# Designing a minibinder for an Algiphilus PaaI family thioesterase

How can a small protein complement a surface that mixes strand backbone, aromatic rings, charged groups and small glycine and alanine residues? That is the chemical problem at this site on a PaaI family thioesterase from Algiphilus. Every structure and binding outcome here is computed rather than measured.

Target sequence: MSQTSKGLERLRRERDYQGMLDVIPYTAHLGIAAETGADGPIYTLPPRDNHIGNKRLPAIHGGAVAALMEAAALVTVLVDEAQDRFPKPIDFSLDYLRSARLEPLHAACQVLRQGRRIAAVRVDCWQGEDRDKLTATGRVHLLLSMEEASST

Starting binder, 81 residues: GLIVIIFIDIDVDDDGPRVRVRIRYPYYDVDDDDEDEARIFVRLRRPDGSVSYAEVIVENRDDVISEIIKIIFLTLSENLN

This is the structural model for those sequences.
Amino acid sequence: MSQTSKGLERLRRERDYQGMLDVIPYTAHLGIAAETGADGPIYTLPPRDNHIGNKRLPAIHGGAVAALMEAAALVTVLVDEAQDRFPKPIDFSLDYLRSARLEPLHAACQVLRQGRRIAAVRVDCWQGEDRDKLTATGRVHLLLSMEEASST
Amino acid sequence: GLIVIIFIDIDVDDDGPRVRVRIRYPYYDVDDDDEDEARIFVRLRRPDGSVSYAEVIVENRDDVISEIIKIIFLTLSENLN
């Protein structure tokens, strides 16, 4: 029952963003990866092969963009903000500013506020080398569960 | 069960189409009675002000995230070029 908590503690201690992503089942399906750079983690969603699956979606993956942004926010908070339990998303707003081409899509996070019960995270996405030309931007609110007081 | 509400608003301005997606989880309590069903309610507002509604039932809540991704994908693909 508490095996997940021990696993999260180790991943956080080791600052293993990729390992933390792998705890989220959908990230492996999408192929989301993390790189740790000097300015913090950068998450990347690779372009998906256009198997036959769904030819009605020739343009990029608006749902996949949302998943990348949510996963990026969750992992960033879990690793960088010393959270010892998995936060729960409670509100996610995102704006698609440009079409996301079938090329690698990058995301980076900025924790705007971390209170005792709620974290607010800005996520910006871009493609190519111009990080200031945003493909999408959004804000994720995460509920932090802080029941550390000894219960009765 | 699990309830998800998705708002998709599509507008057009001088820089092209603008899309806003908001995903809410109004009943985010843990329901451990093995009820695996989830219901996803979608509201789409188009640039002309028209509104469409849809409801998707997901038999296994473990599939909710992939279903949300599909919904956003299909909706945007059908309403953007």

Each step edits the working design, the best binder so far. Residues belong to the binder unless assigned to the target.

Step 1. I23V+I69L+L74R changes the binder's second strand and its helix. The start has no reliable placement on the target, so its contacts are unknown. Any binding penalty? Result: Yes, a predicted penalty, and the edits are dropped. The variant also lacks a reliable placement, so contacts cannot explain why.

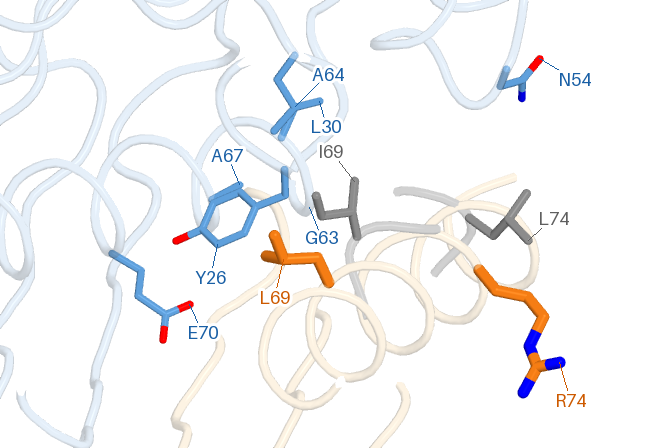
I69L+L74R, with old side chains gray, new ones orange, and target residues, including Y26, N54 and E70, blue. The close-ups each come from a single predicted structure, whose polar contacts are dashed; the discussion ignores those that don't recur across predictions.

Step 2. R20K+L74T alters strand and helix residues with no known partners. Is this variant predicted to bind more strongly? Result: No, it appears to bind more weakly. Its position remains uncertain, and the start is retained.

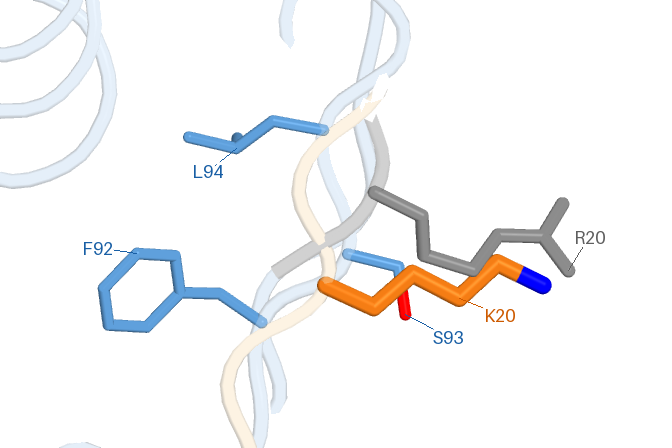
R20K near target F92, S93 and L94, with the old binder overlaid on the new pose.

Step 3. Y25D+I65L replaces a strand ring with an acid and reshapes a helix side chain, again without known contacts. Is it likely to harm binding? Result: Yes, harm is predicted. No trustworthy interface emerges to interpret, and the start stays.

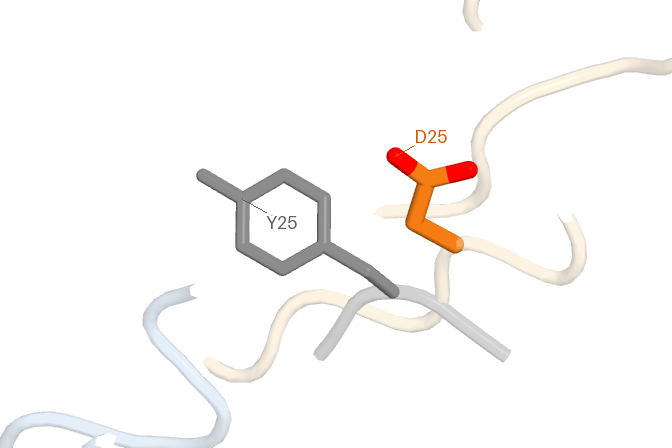
Y25D, with the old binder overlaid on the new pose and no target residue near enough to draw.

Step 4. F7D+I65Q+I72L changes the first strand and the helix, where contacts are still undefined. Should we expect a binding boost? Result: Yes, a boost is predicted, and this becomes the working design. The binder now settles into place: Q65 rests against target Y26 and hydrogen-bonds to target E70, L72 meets target G63, and D7 has no stable partner. Glutamine offers a hydrogen bond that isoleucine and leucine cannot, which may help, but no edit is tested alone.

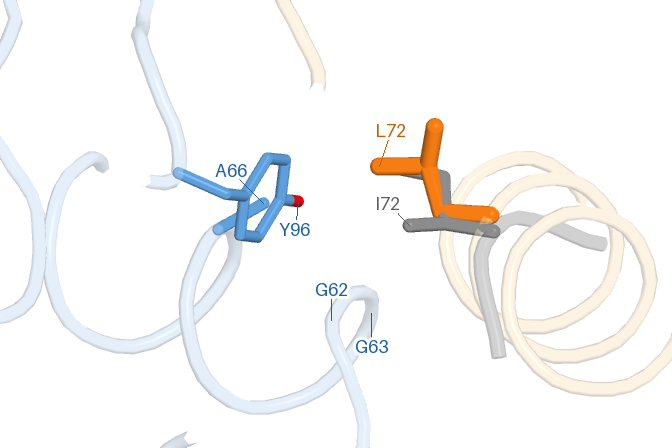
I72L beside target G62, G63, A66 and Y96.

Step 5. S66M+F73Y edits the helix, where S66 has no lasting contact and F73 lies against target G53, N54 and H61. Any binding penalty? Result: None; it is a predicted bonus, and both edits are kept. M66 reaches target Y26 and H29, Y73 meets target L57 and H61, and Y28 leaves target I90. Methionine's flexible, nonpolar chain plausibly suits the target's rings, though either edit could be responsible.

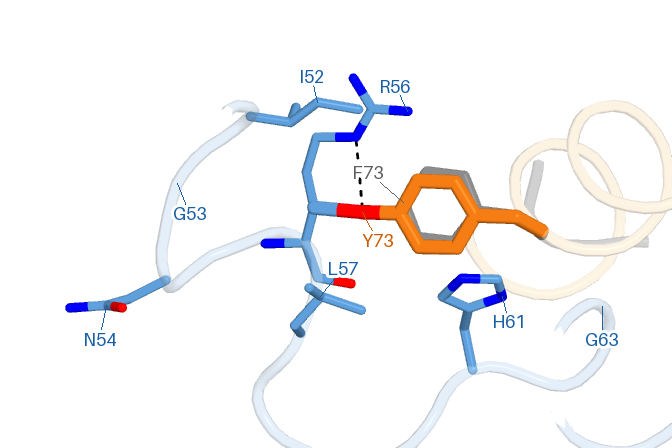
F73Y among target residues including G53, N54, L57 and H61.

Step 6. P26I replaces a second-strand proline that has no consistent target contact. Is this variant predicted to bind more strongly? Result: Yes, far more strongly, and the edit is kept. I26 has no consistent contact either, but neighboring Y27 now lies against target K88 and I90 and hydrogen-bonds to the backbone of target P89. Y28 releases target K88 and P89, and D29 releases target L143. Proline restricts backbone shape, so removing it probably lets the strand fit better.

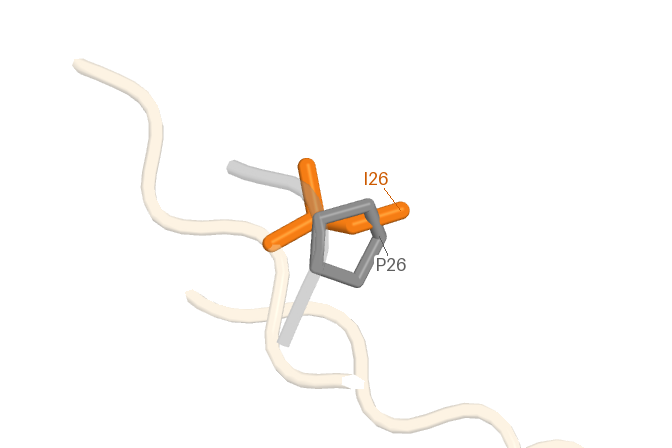
P26I, with no target residue within drawing range.

Step 7. R20N+I23R alters the same strand. R20 grazes target L94 and D95, while I23 rests on target F92 and pairs with its backbone. Is this likely to harm binding? Result: Yes, harm is predicted, so both are dropped. N20 hydrogen-bonds to target L94 and D95, and R23 keeps the old contacts while adding a salt bridge to target E70. However, V21 loses its packing against target L94, and R22 its salt bridge to target D91. The new polar bonds may not repay these losses.

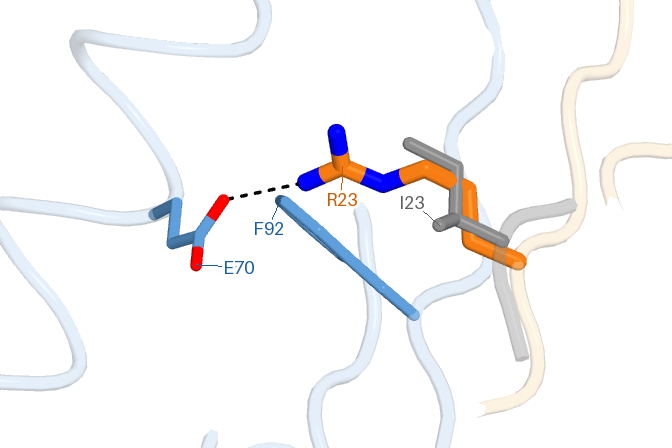
I23R with target E70 and F92.

Step 8. V21Y+Y25F+M66L spans strand and helix. V21 touches target L94 and Y96, Y25 covers target P89 and I90 and hydrogen-bonds to target E70, and M66 meets target Y26 and H29. Should we expect a boost? Result: No, expect a large decline; the working design stands. Y21 additionally reaches target G62, but F25 loses the bond to target E70, and L66 misses target H29. The missing hydroxyl, leucine's shorter reach or crowding at position 21 could each contribute.

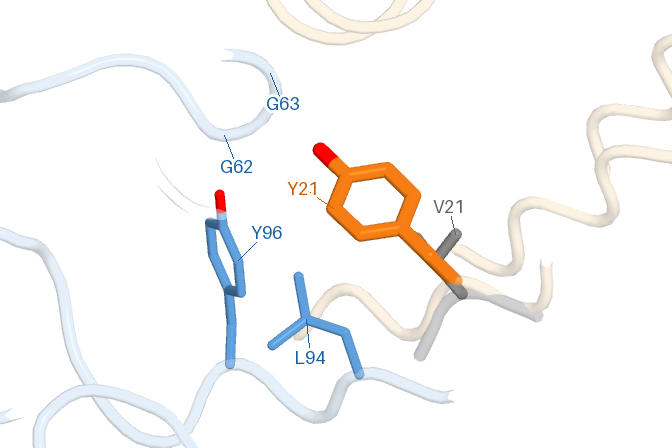
V21Y beside target G62, G63, L94 and Y96.

Step 9. K70Y replaces a helix lysine with no stable target partner. Any binding penalty? Result: None is predicted, and no bonus either, so K70 stays. L76 gains contact with target G62, but the tyrosine itself finds no partner, which probably explains the indifference.

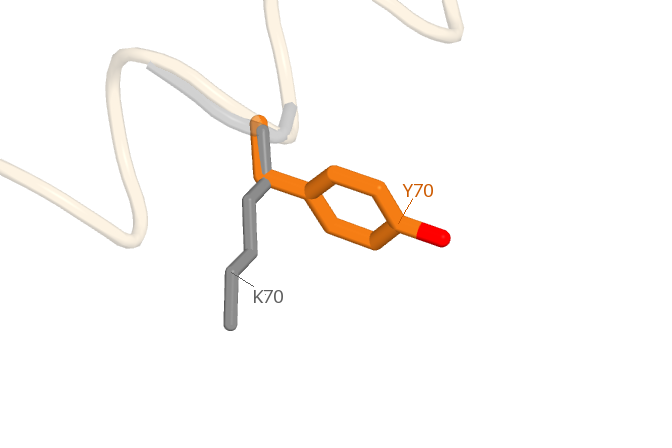
K70Y, with no target residue near enough to show.

Step 10. N60D adds charge at a loop position without lasting target contact. Is this variant predicted to bind more strongly? Result: No, it appears comparable and is not adopted. D60 likewise engages nothing, suggesting that this position lies outside the interface.

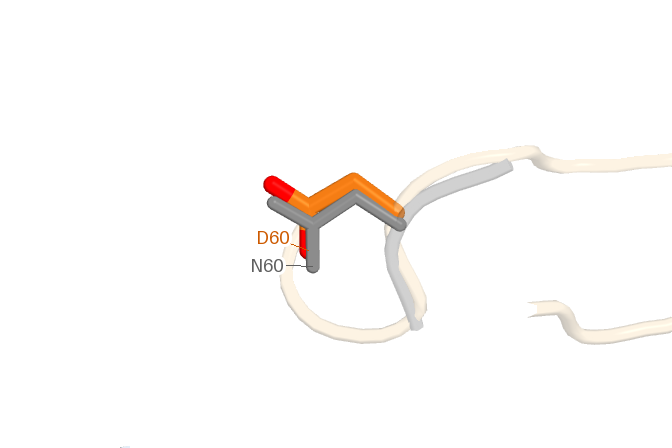
N60D, with no target residue close enough to appear.

Step 11. Y25L+M66Y replaces the strand tyrosine bonded to target E70 and the helix methionine against target Y26 and H29. Is it likely to harm binding? Result: Yes, harm is predicted, and neither edit is kept. Y66 retains its neighbors and hydrogen-bonds to target H29, but I69 leaves target Y26. L25 still covers target P89 and I90 but cannot bond to target E70. As in step 8, the hydroxyl may matter, although both steps also change position 66.

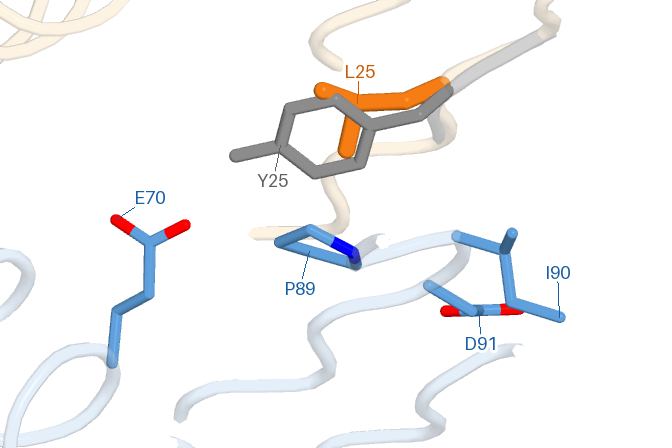
Y25L with target E70, P89, I90 and D91.

Step 12. R24M+Y27M edits the second strand. R24 only brushes target I90 and D91, whereas Y27 engages target K88, I90 and the P89 backbone. Should we expect a boost? Result: No, expect a steep decline; both are discarded. M24 remains marginal, and M27 holds only target K88. Losing tyrosine's ring and hydrogen bond is a plausible cause, as is removing a positive charge near target D91.

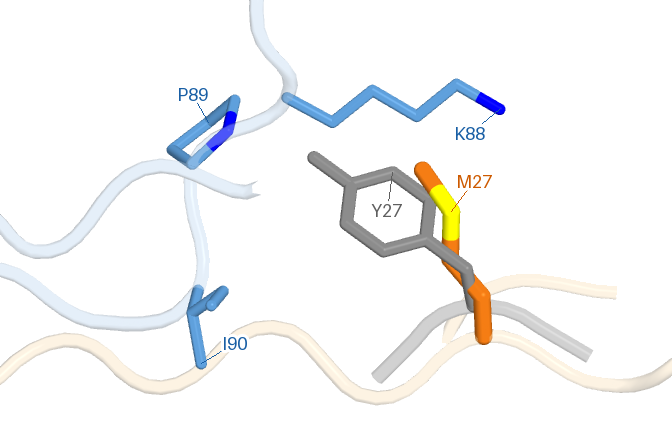
Y27M beside target K88, P89 and I90.

Step 13. P17V+N79Y changes a second-strand residue and a helix residue, neither in steady contact with the target. Any binding penalty? Result: None; a bonus is predicted, and both join the working design. Neither new residue gains a stable partner. L80 now meets target Y96, while Y27 leaves target I90 and S77 loses its hydrogen bond to target G53. The benefit may be indirect, perhaps through a more regular strand, but the contacts do not settle it.

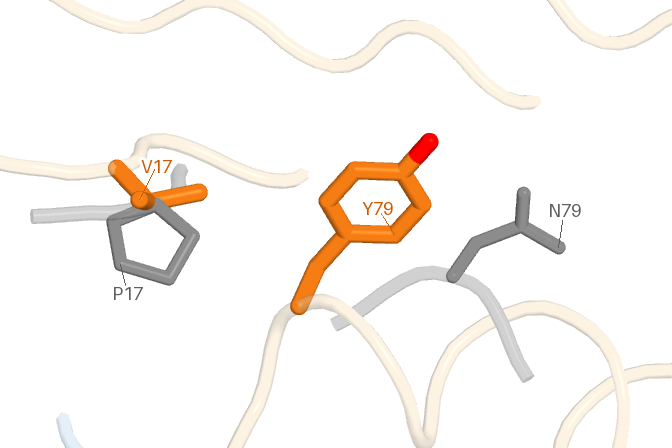
P17V+N79Y, with no target residue within drawing range.

Step 14. L76K puts a charge where a helix leucine leans on target Y96. Is this variant predicted to bind more strongly? Result: No, it appears to bind far more weakly, so L76 stays. K76 touches target G62 as well as Y96. The likely cost is drawing a charged group away from water without an acidic partner.

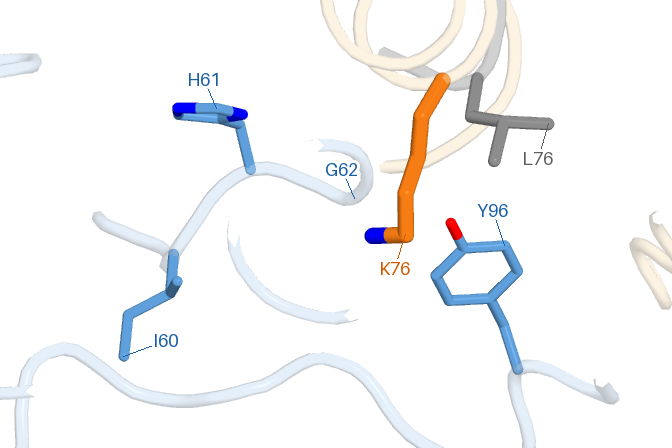
L76K among target I60, H61, G62 and Y96.

Step 15. R20M+Y73S+L80I spans strand, helix and terminal loop. R20 skims target L94 and D95, Y73 touches target G53 and H61, and L80 meets target Y96 while its backbone bonds to target S99. Is this likely to harm binding? Result: No, it is predicted to be neutral, and is not carried forward. M20 remains peripheral, and I80 keeps only target Y96. S73 retains target H61 and hydrogen-bonds to the backbone of target G63, perhaps offsetting the lost ring.

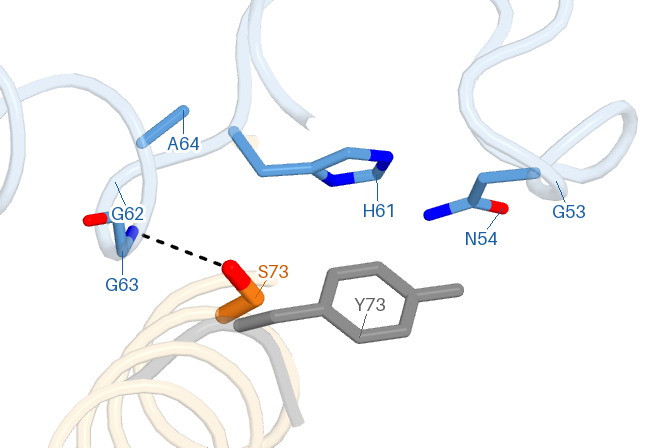
Y73S near target residues including G53, H61 and G63.

Step 16. V19E+Y73E introduces acids where strand residue V19 packs and pairs with target Y96 and helix residue Y73 meets target G53 and H61. Should we expect a boost? Result: No, expect a large decline; both are rejected. E19 has no stable contact, and E73 keeps only target H61. The strand slips by two residues, pairing V21 with target Y96 and I23 with target L94. A charge unsuited to the aromatic surface may drive this slip, though E73 could share the blame.

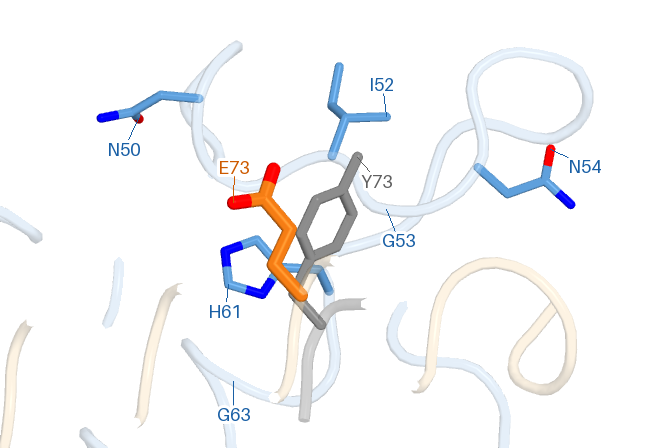
Y73E near target residues including G53, N54 and H61.

Step 17. V19M+R22I+N81F changes V19, paired with target Y96; R22, salt-bridged to target D91; and terminal N81, which grazes target L57, A59 and S99. Any binding penalty? Result: Yes, a predicted penalty, so the working design stands. M19 preserves the pairing, I22 touches target S93, and F81 covers target Y96, R98 and S99, while L80 leaves target Y96. The added packing may not compensate for that departure and the lost salt bridge.

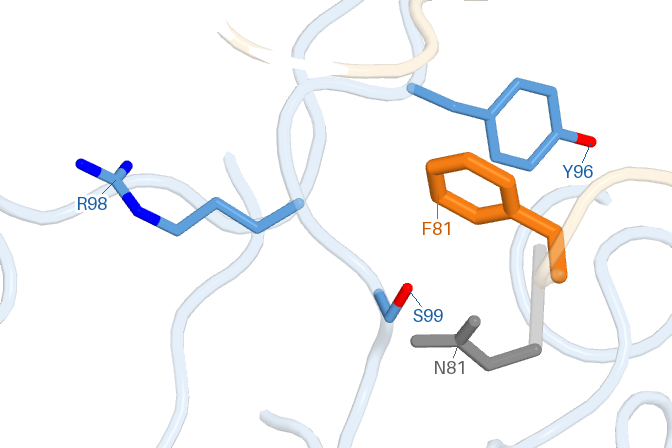
N81F with target Y96, R98 and S99, the old binder overlaid on the new pose.

The best design comes from step 13 and carries F7D+P17V+P26I+I65Q+S66M+I72L+F73Y+N79Y. It has a confidently modelled interface and is predicted to bind far better than the start.

Final sequence: GLIVIIDIDIDVDDDGVRVRVRIRYIYYDVDDDDEDEARIFVRLRRPDGSVSYAEVIVENRDDVQMEIIKILYLTLSEYLN

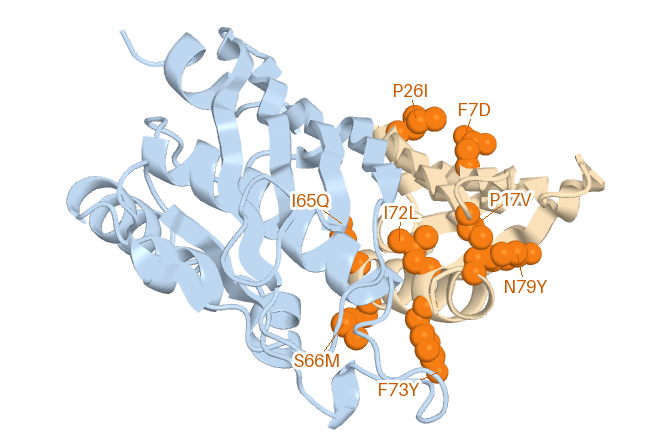
The final complex, with the target pale blue, the binder pale orange, and side chains that differ from the start as orange spheres.

The predictions favor a binder strand whose V19, V21, I23 and Y25 pair backbone to backbone with target Y96, L94, F92 and I90, respectively. They favor branched nonpolar side chains at 19, 21 and 23, arginine at 22 facing target D91, and tyrosines at 25 and 27 bonding to target E70 and P89. Along the helix, they favor a hydrogen-bonding Q65 near target E70, nonpolar M66 and I69 against target Y26, and L72 against target G63. L76 and loop residue L80 supply nonpolar cover for target Y96, while position 73 appears to accept tyrosine or serine.

Most of these preferences are inferred from combined edits or modelled contacts. The clearest things to avoid, each isolated by a single edit, are proline at 26 and lysine at 76. More tentatively, the predictions disfavor charge at 19 or 23, and giving up R22, Y25 or Y27.